The surface this nanobody covers is mostly helix, with a little adjoining loop. It offers a stretch of alanine, tyrosine and methionine, flanked by glutamates on one side and by lysines and aromatic rings on the other. It belongs to our target, a type II secretion system protein, or possibly one domain of it.

Target sequence: MHKQAILTQLGYGLTPSTEAQLDRVIAHTVGFENVEKHLIALHDALKAYHGFVALSSNKDYFKIKNEAPSSEMIEEVNDMILKWSAKYKITVEKVPNKNTYYVIGYKS

Starting nanobody: QLQLVESGGGLVQAGGSMRLSCAASRNVVKMSLGWHRQAPGKQRELVAKIKGGTTKYADSVKGRFTISRDNTKNTVYLQMNSLKVEDTAVYYCAAFDEDKFKFYWGQGTQVTVSS

The predicted pose of the binder on its target:
């Protein structure tokens, strides 16, 4: 029920496959209870700038994708992500050569 | 609560100019203010943003549109020059609170550019 709401908010269909993927990603995300609402808030804010949160297809992480249409707007979105990370103590890891970050988890 | 109210939209001929205004119901000095637009059948897109005097623009409007703000009136403006038919959209005022990672949106104002 709660996991179905997460999938819906992130734009995923409710299938056994997406539910199983979400289960693995949640289990792999350190301190997810301290991450969830801030992650959804970031997803909603980033839509205005062509950014979003997704489930990784080949790793068990949430990822933050930055698809802003210009280099200047790409910098703005990256700045938002890094400020968000620092503010809520959520560790992110940039994917080499991509405007993408893995969400590692909450650091106490 | 923050309310944003747009004004100034309407019908304009291609090559013409138009100025949009957005009045905020309270102090927005610390917020990023901006204009987004949504044409029929398209995603809402950022047009222009201003924070602290730093401005940013979508490539499609650079050199034609100018964002500015008047902090004494809690108002943000979009001056649109050399308008094109493809600029036809509903234009939305936005304020972004970085401390809460939250957007506030106006109701939108229609801009229609006729050939």
């Amino acid at each position: 029920m709660h996991k179905q709401a997460i999938l819906t908010q992130l734009g995923y269909g409710l299938t056994p496959s997406t539910e199983a993927q979400l289960d693995r990603v949640i289990a792999h995300t350190v301190g997810f209870e301290n991450v969830e609402k801030h992650l959804i808030a970031l997803h909603d804010a980033l839509k205005a700038y062509h950014g979003f949160v997704a489930l990784s297809s080949n790793k068990d992480y949430f990822k933050i994708k930055n698809e802003a249409p210009s280099s200047e707007m790409i910098e703005e979105v990256n700045d938002m992500i890094l400020k968000w990370s620092a503010k809520y103590k959520i560790t992110v890891e940039k994917v080499p050569n991509k405007n993408t970050y893995y969400v590692i988890g909450y650091k106490s | 609560q923050l309310q944003l109210v747009e004004s100034g939209g309407g019908l304009v001929q291609a090559g013409g100019s138009m100025r949009l205004s957005c009045a905020a119901s309270r102090n927005v000095v610390k917020m990023s203010l901006g204009w987004h637009r949504q044409a029929p059948g398209k995603q809402r897109e950022l047009v222009a943003k201003i924070k602290g005097g730093t401005t940013k623009y979508a490539d499609s409007v650079k050199g034609r549109f100018t964002i500015s703000r008047d902090n004494t009136k809690n108002t943000v403006y979009l001056q649109m020059n050399s308008l094109k038919v493809e600029d036809t959209a509903v234009y939305y005022c936005a304020a972004f609170d970085e401390d809460k990672f939250k957007f506030y949106w106006g109701q939108g104002t229609q801009v229609t550019v006729s050939s």

Residues are numbered sequentially along each chain, without an antibody numbering scheme. Every structure and binding effect here is a prediction, presumably a sensible guess, and none is measured. Each mutant is built on and compared with the template, the best design so far.

What happens if we put two leucines into CDR3, with D99L and F103L?

Result: Computed binding goes down sharply. In the template, binder Asp99 makes a backbone hydrogen bond to target Lys87, and binder Phe103 rests on target Ala45, Ala48 and Tyr49. The mutant cannot be placed reliably, so we cannot tell which swap is responsible. Neither is kept.

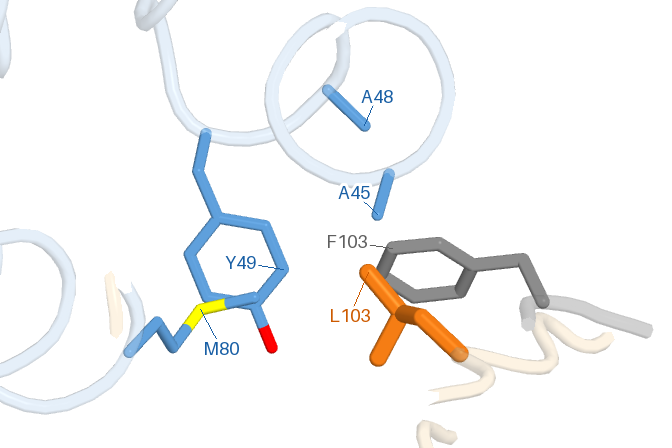
F103L beside target Ala45, Ala48, Tyr49 and Met80, with the old side chain gray, the new one orange and target residues blue. Here and below, any dashes link polar atoms that lie close in one sampled model; the text goes by what most predictions agree on, which may be fewer bonds.

How does CDR2 respond to K49R and Y57T?

Result: The pair is predicted to be neutral, and the template stays. Binder Arg49 packs less against target Glu76 than lysine does, but keeps the positive charge and the salt bridge. Binder residue 57 only grazes the target, whether tyrosine or threonine.

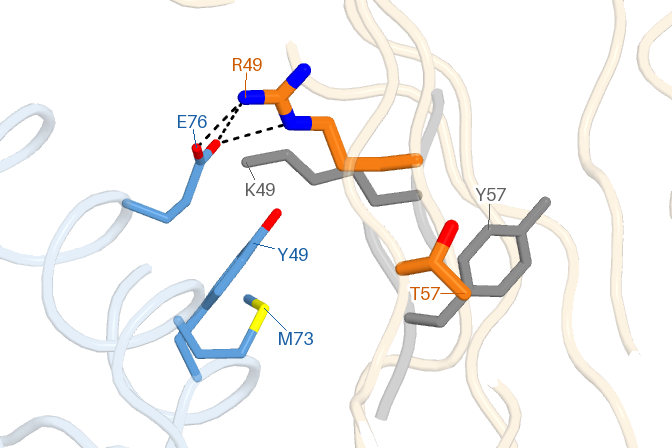
K49R and Y57T, with target Tyr49, Met73 and Glu76.

What if we reverse that charge with K49E, and add F103M?

Result: Computed binding hardly moves, so we keep the template. Binder Glu49 trades the salt bridge for a like charge near target Glu76, but packs against target Tyr49 and hydrogen-bonds to it. Binder Met103 holds target Ala48 and Tyr49 while releasing Ala45. New hydrogen bonds to target Ala48, His50 and Ser70 may help offset the losses.

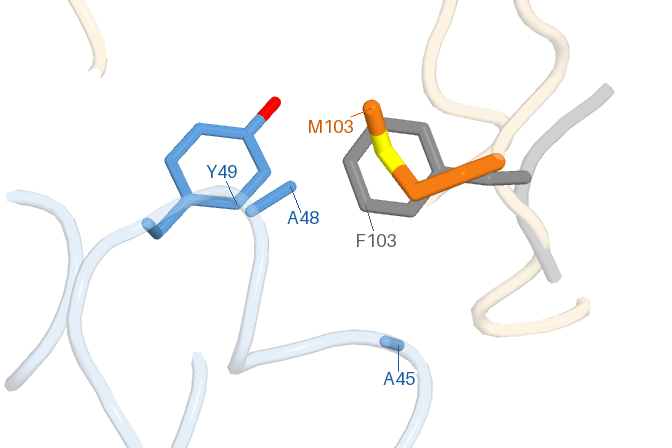
F103M beside target Ala45, Ala48 and Tyr49.

What comes of a bigger ring and a small amide, Y57W and F103N?

Result: Affinity is expected to stay about level, and neither swap is kept. Binder Trp57 merely brushes target Ser70 and Met73. Binder Asn103 replaces the phenyl ring's packing with a hydrogen bond to the backbone of target Ala45, perhaps an even trade.

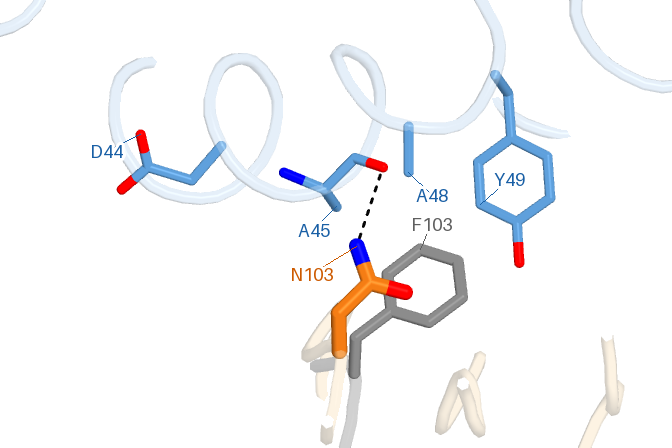
F103N with target Asp44, Ala45, Ala48 and Tyr49.

Turning to CDR1, what do you expect from S32L and L33M?

Result: Computed binding goes up, and this mutant becomes the template. Neither position touches the target steadily, before or after, so the effect is presumably indirect. Binder His36 and Gln43 gain hydrogen bonds to target Tyr49 and His50, respectively, and binder Leu46 meets target Glu76. Salt bridges to target Glu72 and Lys83 are lost, and binder Phe96 leaves target Met80.

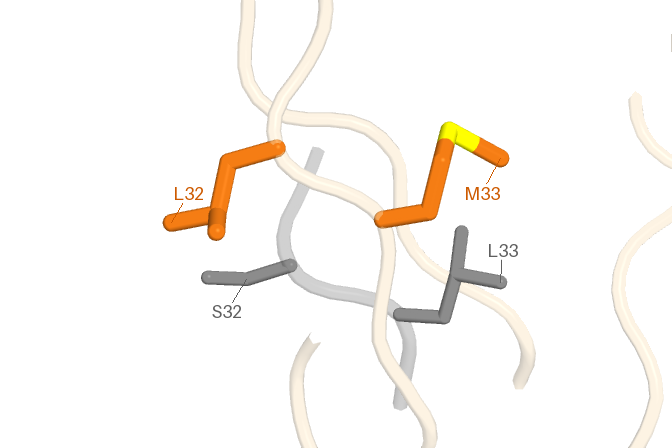
S32L and L33M, with no target residue near enough to draw.

And if we introduce two tyrosines, A58Y and F96Y?

Result: The pair is predicted to strengthen binding, and both swaps are carried forward. Where binder Ala58 only grazes target Glu72, Tyr58 lies against target Met73 and Glu76 and hydrogen-bonds to the latter. Binder Tyr96 recovers the contact with target Met80. Tyrosine can offer both a packing surface and a hydroxyl, though we cannot divide the credit between the swaps.

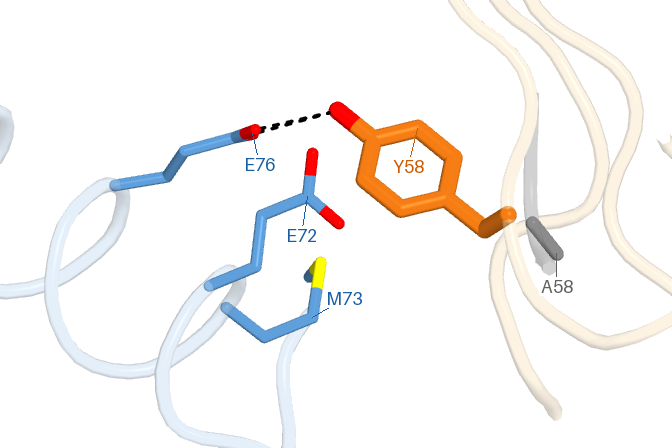
A58Y with target Glu72, Met73 and Glu76, the old binder laid onto the new pose.

Where do K49F and Y96V take us?

Result: They are predicted to be strongly deleterious, and the template stands. The pose shifts, with binder Phe49 lying against target Tyr49, Met73 and Glu76 in place of the lysine's salt bridge. Binder Val96 touches target Tyr49 instead of Met80, and binder Lys56 loses its bridge to target Glu72. Valine may lack the necessary reach, but either swap could be responsible.

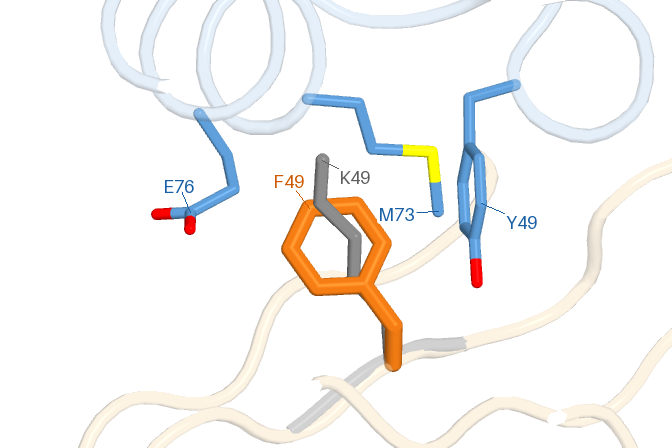
K49F with target Tyr49, Met73 and Glu76, the old binder laid onto the new pose.

What about K49R together with Y58H?

Result: This mutant is expected to reduce affinity greatly and is set aside. Binder Arg49 still pairs with target Glu76, but in a shifted pose binder His58 sits on target Pro69, without the tyrosine's hold on target Met73 and Glu76. Since K49R belongs to an earlier neutral pair, suspicion leans toward the histidine, although the template differs.

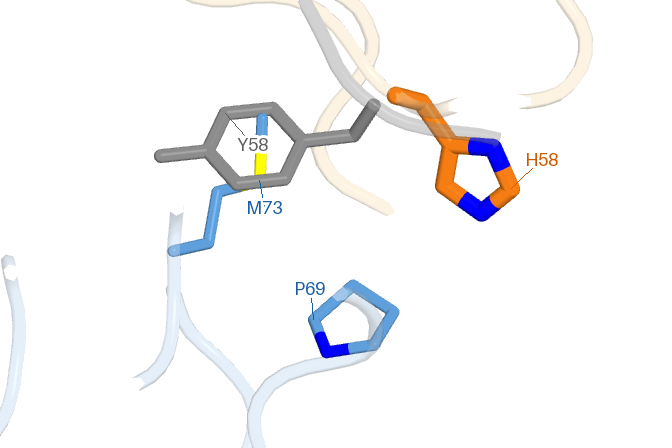
Y58H with target Pro69 and Met73, the old binder laid onto the new pose.

How do Y58N and F101Y fare?

Result: Computed binding falls steeply, and both are dropped. In the template, binder Tyr58 covers target Met73 and Glu76, while binder Phe101 nestles among target Met80, Lys83, Trp84, Lys87 and Tyr88. Asparagine offers less nonpolar surface, and a hydroxyl may be costly to bury, but with no dependable pose for the mutant these remain guesses.

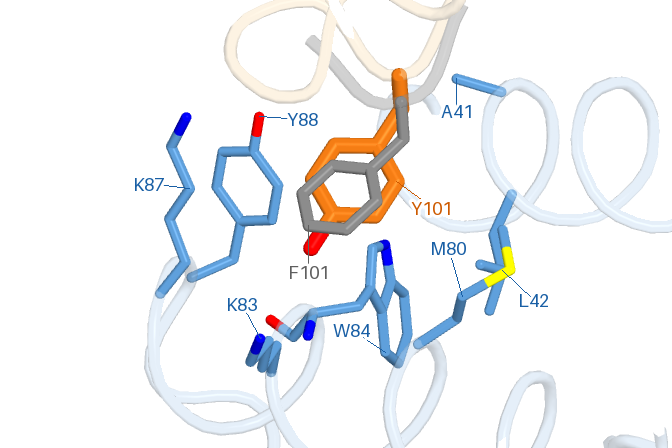
F101Y among target Leu42, Met80, Lys83, Trp84, Lys87 and Tyr88.

What if two CDR3 rings become branched chains, through Y96V and F103I?

Result: The swaps are predicted to weaken binding severely, so the template is unchanged. They remove the rings that cover target Met80, Ala45, Ala48 and Tyr49, and no trustworthy pose emerges. Y96V again accompanies a large loss, which is suggestive without isolating it.

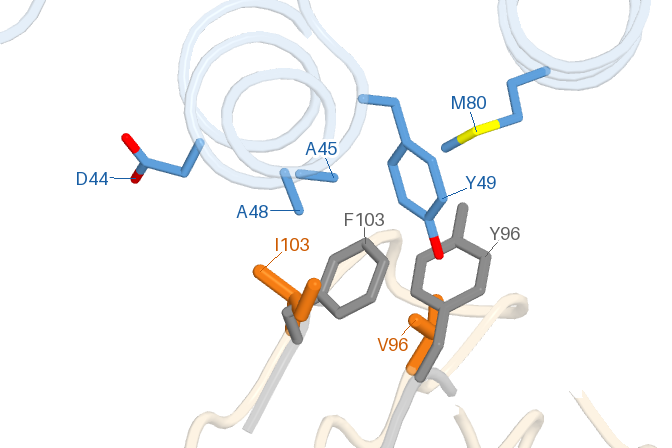
F103I and Y96V with target Asp44, Ala45, Ala48, Tyr49 and Met80.

What follows from K49M combined with Y58A?

Result: The pair is expected to enhance affinity and gives us a new template. Binder Met49 gives up the salt bridge and settles against target Tyr49, Met73 and Glu76. Binder Ala58 loses the tyrosine's hydrogen bond but touches target Pro69 and Met73. As the pose shifts, binder Leu32 reaches target Tyr49 and binder Leu46 meets target His50 and Pro69. A flexible chain and a small one may together allow a better fit.

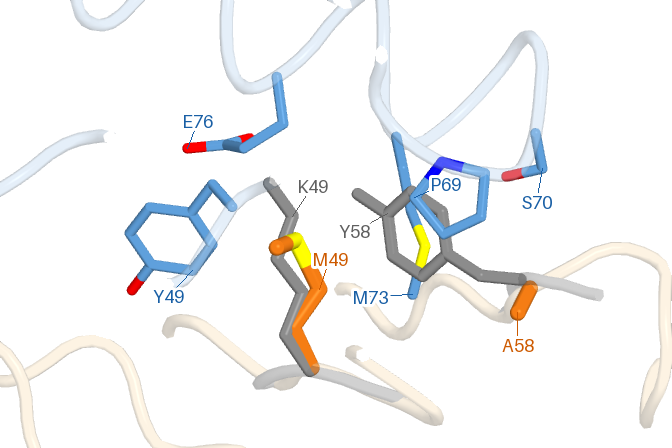
Y58A and K49M with target Tyr49, Pro69, Ser70, Met73 and Glu76, the old binder laid onto the new pose.

Staying in CDR2, what do T55H and K56E do?

Result: Computed binding goes far down, and neither is kept. Binder Thr55 scarcely meets the target, but binder Lys56 forms a salt bridge with target Glu76 and a hydrogen bond to the backbone of target Glu72. The mutant has no reliable pose. Repulsion between glutamates is a plausible cause, though the histidine may contribute.

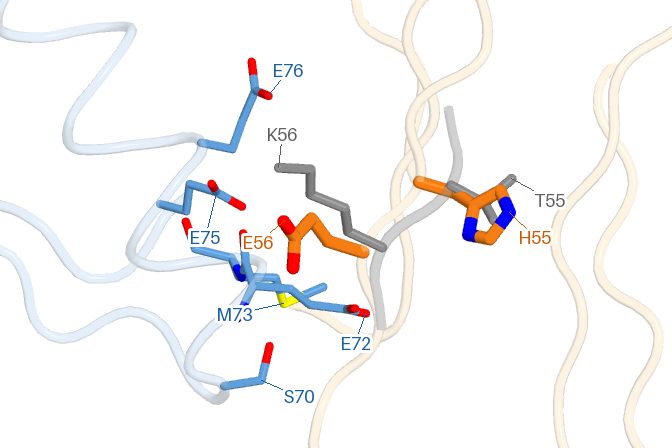
K56E and T55H with target Ser70, Glu72, Met73, Glu75 and Glu76, the mutant laid onto the earlier pose.

How would you call A58T with F103L?

Result: These swaps are predicted to be neutral, and the template remains. Binder Thr58 keeps alanine's contacts with target Pro69 and Met73, while binder Leu103 retains only target Tyr49. Binder Asp59 lets go of target Pro69 and Ser70, as binder Lys51 gains a salt bridge to target Asp79. The earlier loss with F103L may therefore reflect D99L or that different template.

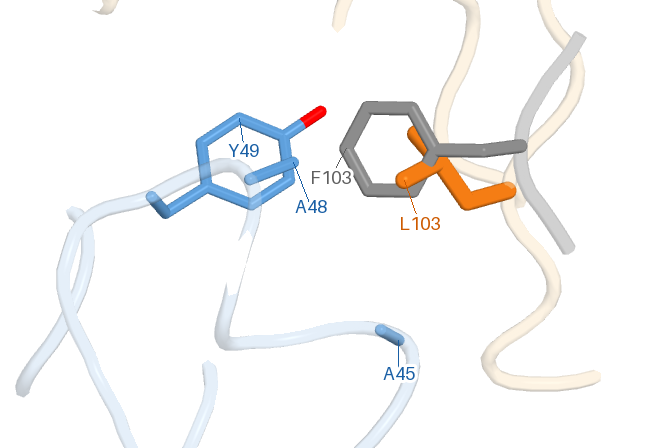
F103L beside target Ala45, Ala48 and Tyr49.

What is the effect of K56R and Y96M?

Result: Computed binding is essentially unchanged, and so is the template. Binder Arg56 keeps the bridge to target Glu76 and also reaches target Glu75 and Met73. Binder Met96 stays on target Ala45 and Tyr49 but misses Met80. Gain and loss may cancel, or both may be small.

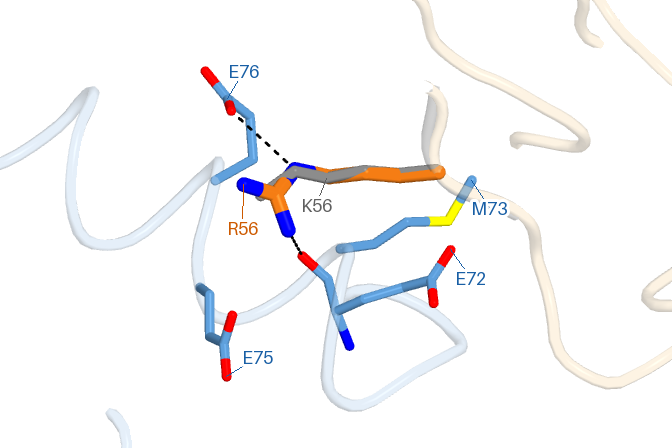
K56R with target Glu72, Met73, Glu75 and Glu76.

Back in CDR1, what happens with V29D and M31Y?

Result: The pair is predicted to be beneficial and joins the template. Neither position makes lasting contact with the target in either design. Binder Leu32 gains packing on target Glu76, and binder His36 on target Tyr49, while binder Lys51 loses a salt bridge and binder Lys56 a hydrogen bond. These contacts do not clearly explain the gain.

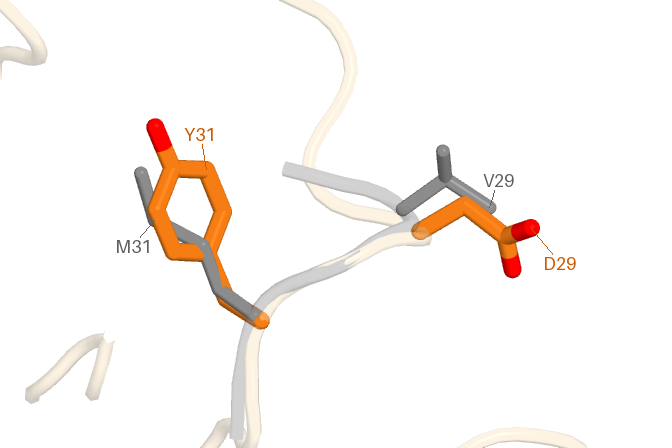
V29D and M31Y, with no target residue near enough to draw.

Suppose we exchange rings for other rings: what do Y96F and F103W give?

Result: Computed binding goes down, and we keep the template. Binder Phe96 holds target Tyr49 and Met80 and adds Ala45. Binder Trp103 preserves the old packing and hydrogen-bonds to the backbone of target Ala45. However, binder Leu32 and His36 lose their newly gained contacts, so the local additions may come at a cost to the fit elsewhere.

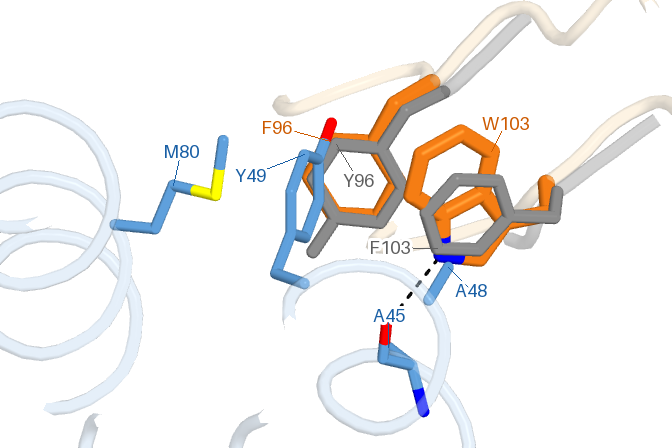
F103W and Y96F with target Ala45, Ala48, Tyr49 and Met80.

What if two tyrosines are replaced, by Y57L and Y96M?

Result: No real change in affinity is expected, and the swaps are not adopted. Binder residue 57 hydrogen-bonds to target Ser70 and Glu72 through its backbone, which leucine supplies equally well. Binder Met96 covers target Tyr49 and Met80 as the tyrosine does.

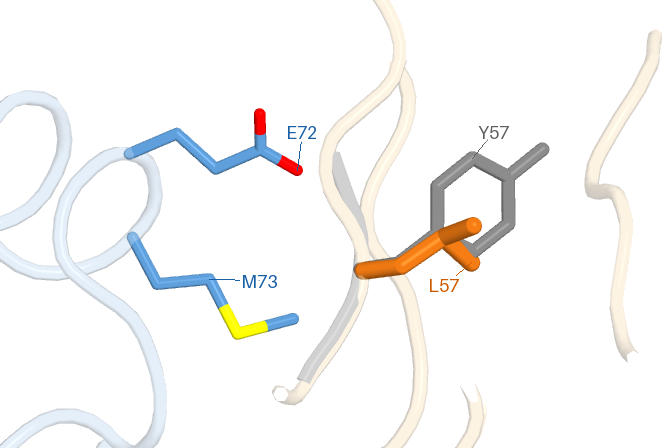
Y57L beside target Glu72 and Met73.

The best design overall carries V29D, M31Y, S32L, L33M, K49M and F96Y, with binder position 58 back at its original alanine. Its computed binding is far above that of the starting nanobody, and its interface is predicted with confidence.

Final nanobody: QLQLVESGGGLVQAGGSMRLSCAASRNVDKYLMGWHRQAPGKQRELVAMIKGGTTKYADSVKGRFTISRDNTKNTVYLQMNSLKVEDTAVYYCAAYDEDKFKFYWGQGTQVTVSS

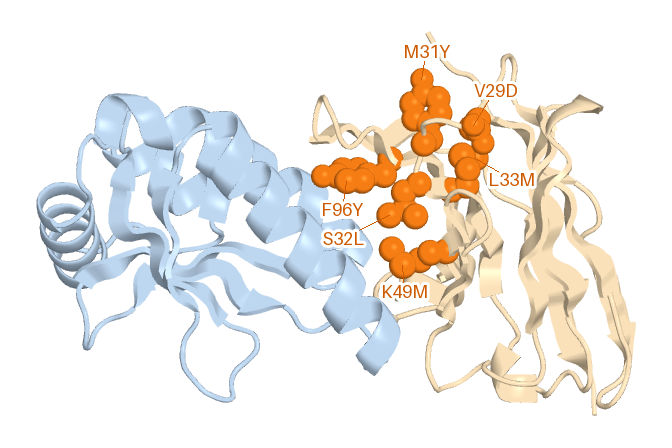
The whole final complex, with the target pale blue, the binder pale orange and side chains that differ from the start as orange spheres.

So what does this target want from a binder? Because the swaps come in pairs, each preference is an inference. The predictions favor nonpolar cover over target Tyr49, Met73 and Met80, supplied by binder Leu32, Leu46, Met49 and Tyr96. Binder position 96 seems to need reach, since tyrosine and methionine serve, whereas both valine mutants lose heavily. Binder Phe103 covers target Ala45, Ala48 and Tyr49. Methionine, asparagine and leucine can each stand in for it in some setting, while isoleucine and tryptophan appear only in pairs predicted to weaken binding.

Facing target Glu72 and Glu76, the predictions favor lysine or arginine at binder position 56, while a positive charge at binder position 49 is dispensable. Along the target loop at Pro69 and Ser70, they favor backbone hydrogen bonds from binder residues 57 and 59, with a small side chain between them in the final pose. They also favor the altered CDR1, even where it makes no steady contact.

At the other end, the cautious choice is to keep binder Phe101 against target Trp84, Lys87 and Tyr88, with binder Asp99 nearby. The binder residues to avoid, seen only in pairs with large predicted losses, are Phe49, His55, Glu56, His58, Asn58, Leu99, Tyr101, Ile103 and, most consistently, Val96.